The binder covered a largely nonpolar surface of a beta-glucosidase, made up of an exposed strand edge, the helix beside it and nearby loops.

Target sequence: MGWSVDPTGLHELIMRYNREAPGLPLYITENGAAYDDKPDADGKVHDPERVAYLHGHLSAVRRAIADGADVRGYYLWSLMDNFEWAYGYDKRFGAVYVDYATQQRTPKSSALWYARAAKSGVLPEPESI

Starting binder sequence: QLDLSDYSLGIDFDGENEDGKPEIQLALAKDGKAVYPAEFSDDYNSFYLYDEETNEWYLVFSR

Folding the sequences together gives this model.
Amino acid sequence: MGWSVDPTGLHELIMRYNREAPGLPLYITENGAAYDDKPDADGKVHDPERVAYLHGHLSAVRRAIADGADVRGYYLWSLMDNFEWAYGYDKRFGAVYVDYATQQRTPKSSALWYARAAKSGVLPEPESI
Amino acid sequence: QLDLSDYSLGIDFDGENEDGKPEIQLALAKDGKAVYPAEFSDDYNSFYLYDEETNEWYLVFSR
């Protein structure tokens, strides 16, 4: 089952699981977001929809923790684009762009946002990346 | 170049800082379980994972 793009829905699901299984730690490990990621002329890869996805969902997780849920991790699928997951499609799941011809790896804006959030302990505004 | 194609990228709140609050750690996970702490260099050009068995940071990629 995939998580919705609706962060309010995620908060509601976390709080429901927390009520139904008190004391059980929760990890959000399902689903990422697939977008049409492409390098720009400077070789950077901007994925603003994935940044917004992460910001919204991590904000919902933070609210659920403040409301008493035992959430212990949030994991985006996936770290890197994978040709087998994109086969037959033009969309990518990774926070790190993979050039399938050269296998070169380029962090997308979402990976940089994620790293900044982890290092600072706050959720940067999506536009600041 | 390490093959991490089946990994997710996330944050792990499982540790605690000195104030007793969750410590936030960037991490790579496989099969729903955090496996490697991870970190970008300060200039964000290099990405590393930490292997707790060797107690060393390993370069995953660099721009």

The binder's first strand and its flanking loops paired backbone to backbone with target R72, Y74, L76 and L79. Other binder side chains lay against the target helix bearing A111, Y114, A115 and A118, and the last strand reached target R105 and P107. All structures and outcomes were computed by a predictive model, and none was measured in an experiment. Mutations always refer to the binder. Each variant was built on and compared with the reference, the best design up to that point.

## Variant 1: A34E

Binder A34, in the third strand, only grazed target Y75. Replacing it with glutamate was expected to reduce affinity. E34 found no lasting partner, and binder F47 lost contact with target L79. A charged side chain was probably a poor match for the nearby aromatic ring. The starting design remained the reference.

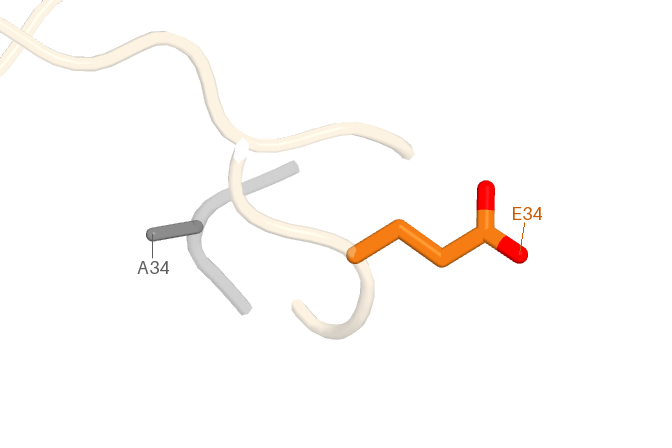
A34E, with the old binder overlaid on the new pose and no target residue near enough to draw; close-ups show old side chains in gray, new ones in orange and target residues in blue. The close-ups each come from a single predicted structure, whose polar contacts are dashed; the discussion ignores those that don't recur across predictions.

## Variant 2: F61A

Binder F61, in the fifth strand, rested against target V96, R105 and P107. With alanine there, computed binding went up. A61 touched R105, T106 and P107, and binder S62 gained a backbone hydrogen bond with R105. Binder Y7 and L9 also gained nonpolar contacts, while Y44 and F47 lost theirs. Removing the ring may have let the strand settle closer to the target. This variant became the reference.

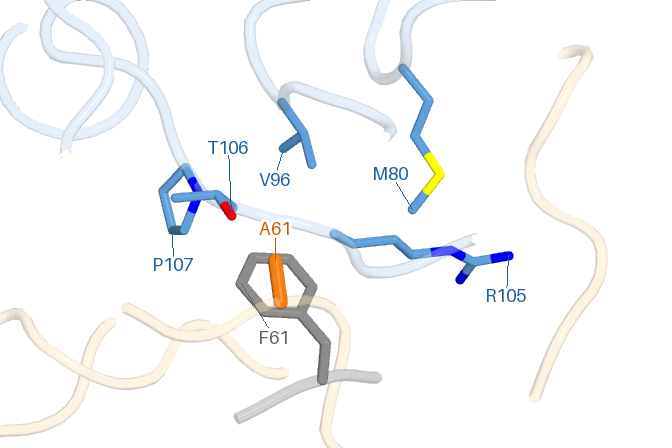
F61A with target M80, V96, R105, T106 and P107.

## Variant 3: I24P

Binder I24, a loop residue, leaned on A118 of the target helix. Proline was predicted to be tolerated, with essentially no change in binding. P24 scarcely reached A118, but binder Y44 regained contact with target L112, which may have offset the loss. The mutation was not kept.

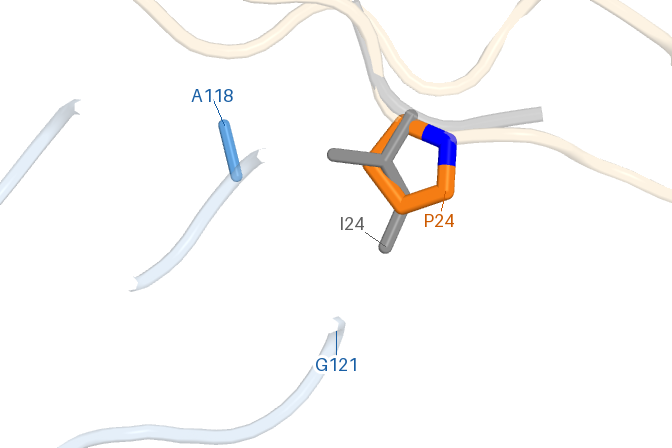
I24P with target A118 and G121.

## Variant 4: I24V/A61F

Binder I24 contacted target A118, and A61 lay against target R105, T106 and P107. The predicted effect of changing both was negative. V24 still met A118 and F61 again reached target V96, but binder L4 and Y7 lost side-chain contact with target M80 and L79. The returning ring was a plausible cause, given variant 2, although valine was not tested alone. Both mutations were dropped.

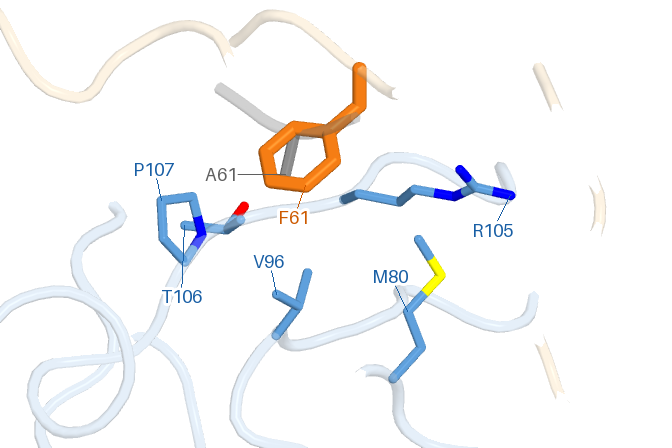
A61F with target M80, V96, R105, T106 and P107.

## Variant 5: L4E

Binder L4, in the N-terminal loop, nestled against target L79 and M80. Glutamate here was predicted to be severely damaging. The model could no longer place the binder with confidence, so no new contacts could be assigned. A carboxylate is costly to bury against leucine and methionine, which probably explained the result. L4 was retained.

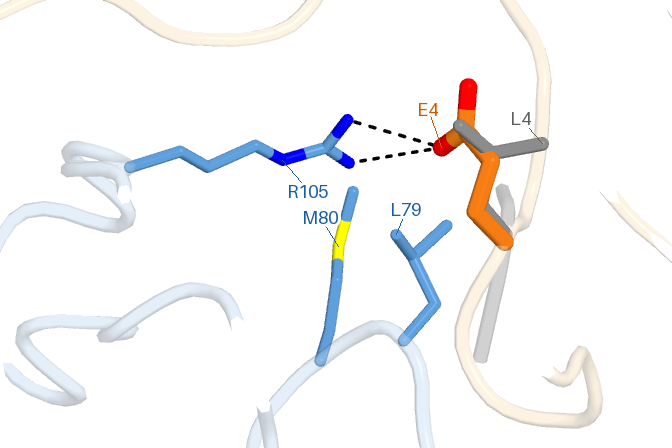
L4E with target L79, M80 and R105.

## Variant 6: L2W/E16K

Both positions lay in binder loops: L2 hydrogen-bonded through its backbone to target R105, and E16 had no consistent partner. Together, the mutations were expected to enhance affinity. W2 kept the hydrogen bond, K16 stayed free of the target, and binder Y44 picked up target L112. These contacts did little to explain the gain, and neither mutation could be credited individually. Both were carried into the new reference.

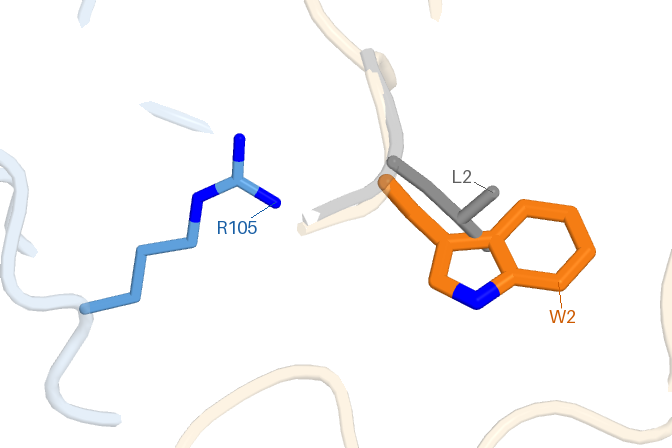
L2W with target R105.

## Variant 7: F47K

Binder F47, in the fourth strand, made only glancing contact with target L79 and P107. The lysine variant was far less likely to bind, by the model, and yielded no reliable complex. Despite its light contact, the ring may have supported the binder's fold or filled a nonpolar space unsuited to a charge. The reference was unchanged.

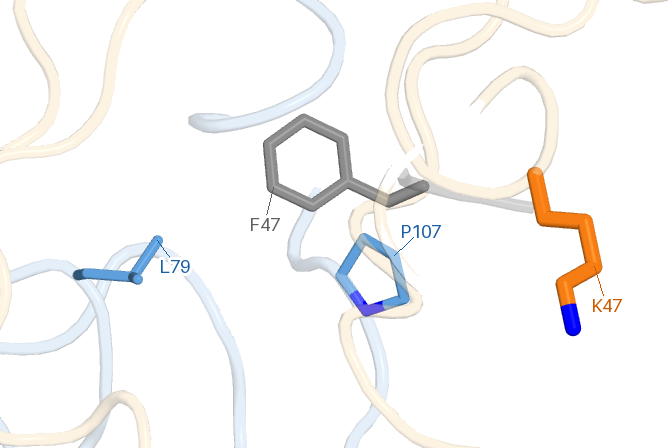
F47K, overlaid on the earlier design's pose, with target L79 and P107.

## Variant 8: L9K

Binder L9, in the first strand, paired its backbone with target L76 and set its side chain among target L79, A111 and Y114. Computed binding fell steeply with lysine, and the binder's position became uncertain. Lysine can form the same backbone bonds, so the likely problem was a charge in this hydrophobic pocket. The mutation was discarded.

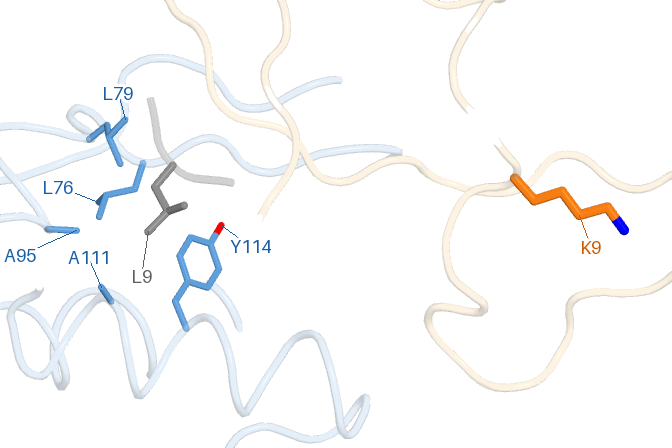
L9K, overlaid on the earlier design's pose, with target L76, L79, A95, A111 and Y114.

## Variant 9: A34I

Binder A34 still sat at the fringe of target Y75. Isoleucine was predicted to be advantageous. I34 made full contact with the tyrosine, although binder L9 lost touch with target A111. A branched hydrocarbon side chain suits a strand, and it apparently bridged a gap that alanine left open and glutamate had not filled. The variant became the reference.

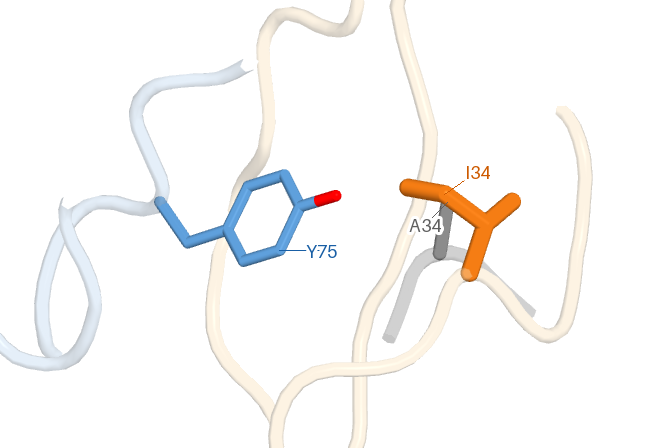
A34I with target Y75.

## Variant 10: I24P

Binder I24, still resting on target A118, was changed to proline in the updated reference. The mutation was expected to reduce affinity. P24 again only brushed A118. Binder L9 and F13 gained contacts, but hydrogen bonds from binder I11 to target Y114 and from binder D12 to target Y75 disappeared. Since proline had been neutral in variant 3, its cost seemed to depend on the rest of the binder. I24 stayed.

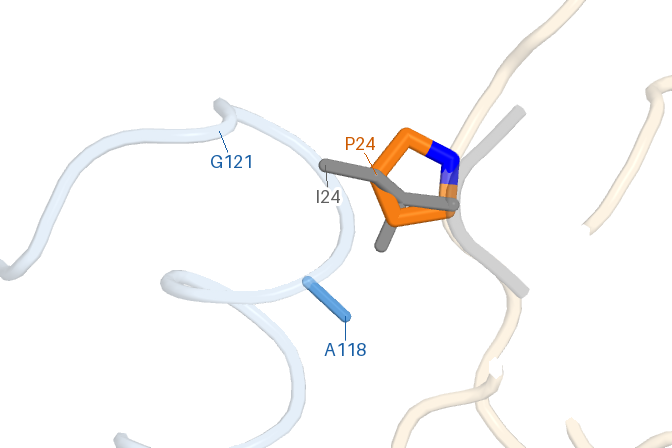
I24P with target A118 and G121.

## Variant 11: E56K

Binder E56, in the fifth strand, had no persistent contact with the target. Reversing its charge had a negative predicted effect. K56 was equally detached, and the only contact change was that binder L9 reached target A111. The contacts did not explain the decline, and the mutation was not adopted.

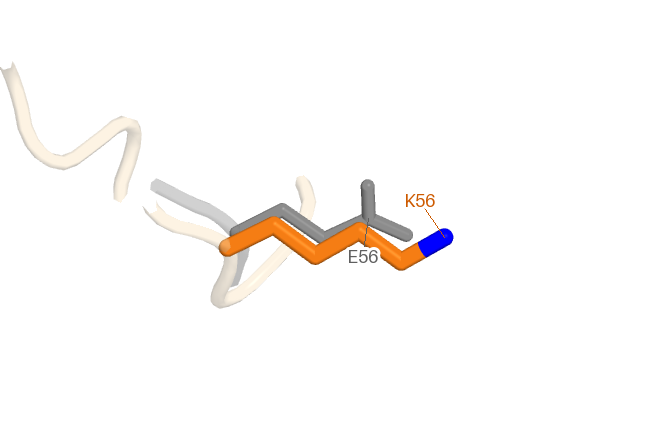
E56K, with no target residue near enough to draw.

## Variant 12: A61V

Binder A61 lay against target R105 and P107. With valine in its place, computed binding went down sharply. V61 touched the same residues, but the backbone hydrogen bond between binder S62 and R105 was lost, and new contacts by binder S5 and Y44 evidently did not compensate. As with phenylalanine, added bulk probably hindered a close fit. Alanine was kept.

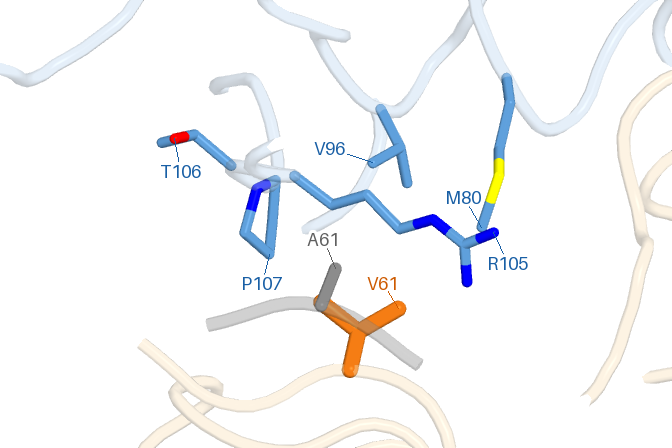
A61V with target M80, V96, R105, T106 and P107.

## Variant 13: I11N

Binder I11, in the first strand, made backbone hydrogen bonds to target Y74 and Y114, and its side chain lay against Y114 and A118. Asparagine was expected to reduce affinity greatly. N11 still paired with Y74 and hydrogen-bonded to Y114, but the nonpolar contacts vanished. Binder L9 also lost its bond to Y114, and binder L26 left A118. A polar amide apparently could not replace hydrophobic cover of the helix, and the reference stood.

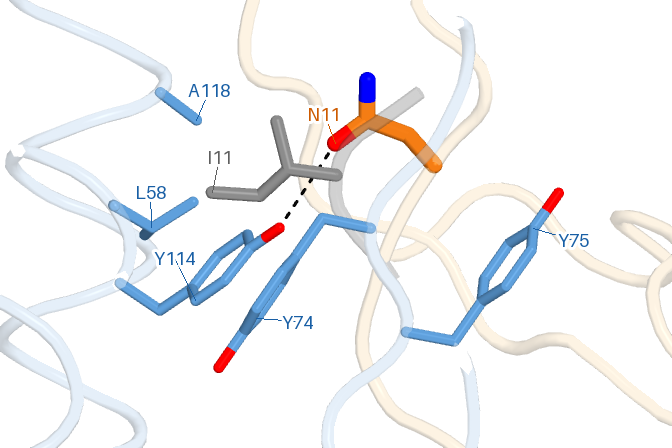
I11N with target L58, Y74, Y75, Y114 and A118.

## Variant 14: D14E

Binder D14, in the loop after the first strand, formed a salt bridge with target R72 and a hydrogen bond with target Y27. The glutamate variant was less likely to bind, by the model. E14 still touched both residues, but the salt bridge was gone, as was the bond from binder D12 to target Y75. The extra methylene probably put the charge out of position. D14 was retained.

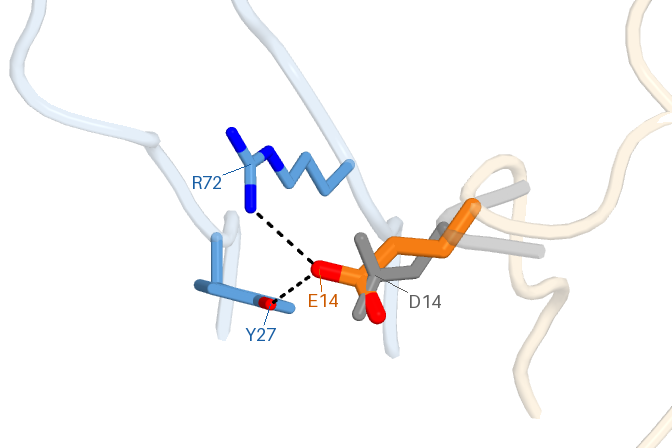
D14E with target Y27 and R72.

## Variant 15: A61F

Binder A61, adjoining target R105 and P107, was returned to phenylalanine, this time on its own. The predicted effect was strongly negative. F61 reached target M80 and V96 as well, while binder Q1 and W2 lost R105 and binder L4 lost M80. The ring appeared to crowd out the binder's N-terminus, outweighing the contacts it added. The reference kept A61.

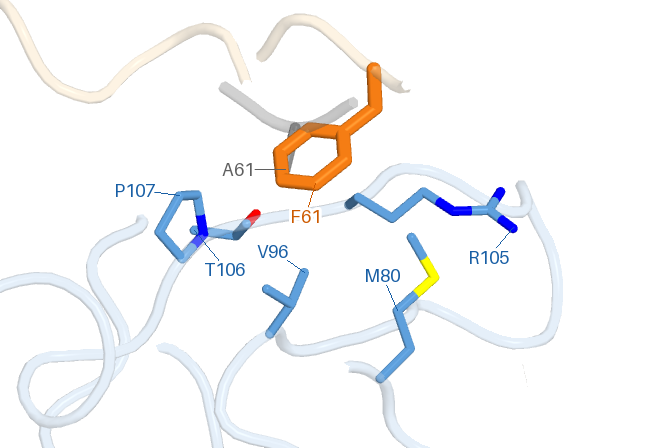
A61F with target M80, V96, R105, T106 and P107.

## Variant 16: I24P/E56K

This variant combined mutations at binder I24, which contacted target A118, and E56, which lacked a regular partner. Computed binding went down. P24 hardly met A118, K56 stayed clear of the target, and binder D12 lost its bond to target Y75, although binder F13 gained target V61 and Y74. Each mutation had been unfavorable alone in this reference, so both may have contributed. Neither was kept.

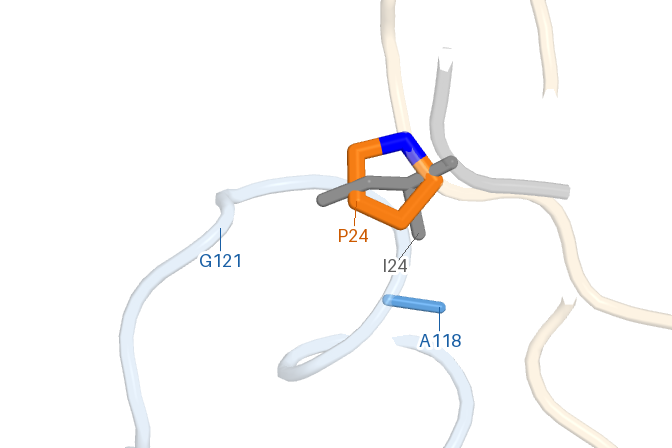
I24P with target A118 and G121.

## Variant 17: I34Y

Binder I34 sat against the ring of target Y75. Tyrosine was predicted to be damaging. Y34 made only marginal contact with Y75, and binder I11 lost its hydrogen bond to target Y114. Shape seemed to matter more than size here, with the long, flat side chain fitting less well than the compact one. Isoleucine remained.

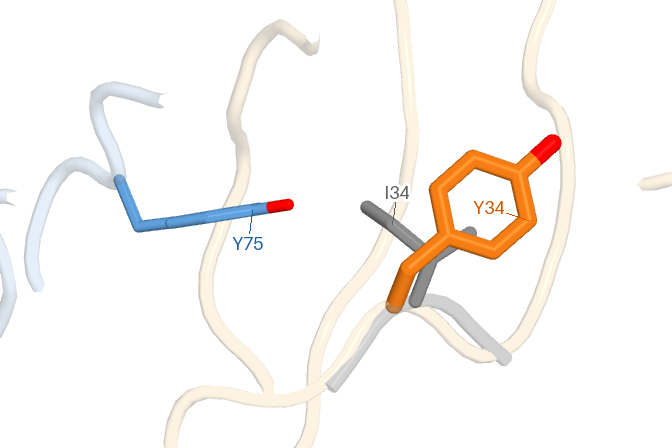
I34Y with target Y75.

## Variant 18: D12W

Binder D12, in the first strand, hydrogen-bonded to target Y75. Tryptophan made binding much less likely, by the model. W12 merely skimmed target R72 and G73, the bond to Y75 was lost, and binder D14 gave up its salt bridge with R72. The bulky indole probably disturbed this polar corner while burying little surface. The mutation was rejected.

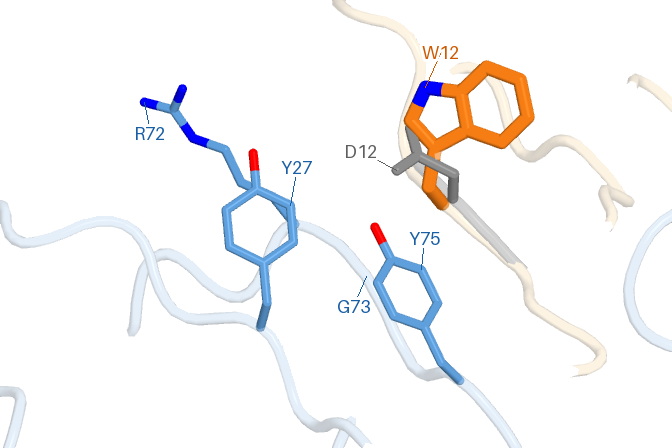
D12W with target Y27, R72, G73 and Y75.

## Final design and target preferences

The best design was variant 9, carrying L2W/E16K/A34I/F61A. Its interface was modelled with confidence, and its predicted binding was far better than that of the starting design.

Final binder sequence: QWDLSDYSLGIDFDGKNEDGKPEIQLALAKDGKIVYPAEFSDDYNSFYLYDEETNEWYLVASR

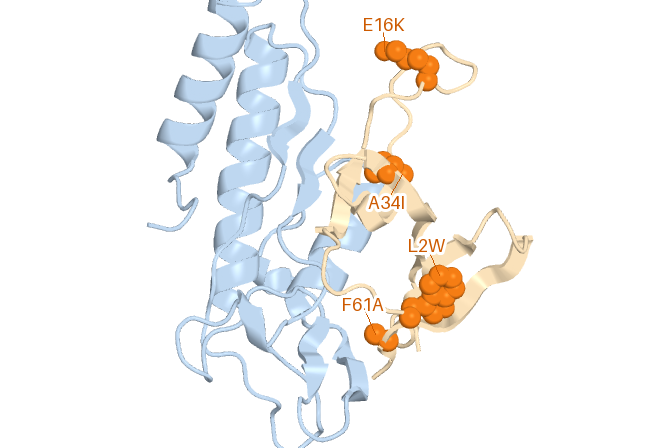
The final complex, with the target in pale blue, the binder in pale orange and side chains that differ from the start as orange spheres.

The predictions favored a binder strand paired with the target's exposed edge and supported by hydrophobic side chains: L4 on target L79 and M80, L9 between target L79 and Y114, and I11 on target Y114 and A118. Charged or polar replacements at these positions carried large predicted costs, as did lysine at F47. Binder F13, L26 and F40 added further nonpolar contact but were never varied.

At the edges, the predictions favored a precise fit. Target Y75 was best served by isoleucine at binder position 34 and a hydrogen bond from D12, and target R72 by the short aspartate at position 14. Binder position 61, facing target R105 and P107, did best with alanine. The substitutions to avoid were valine or phenylalanine at 61, tryptophan at 12, glutamate or tyrosine at 34 and, in the final background, proline at 24 or lysine at 56. W2 and K16 were supported only as a pair.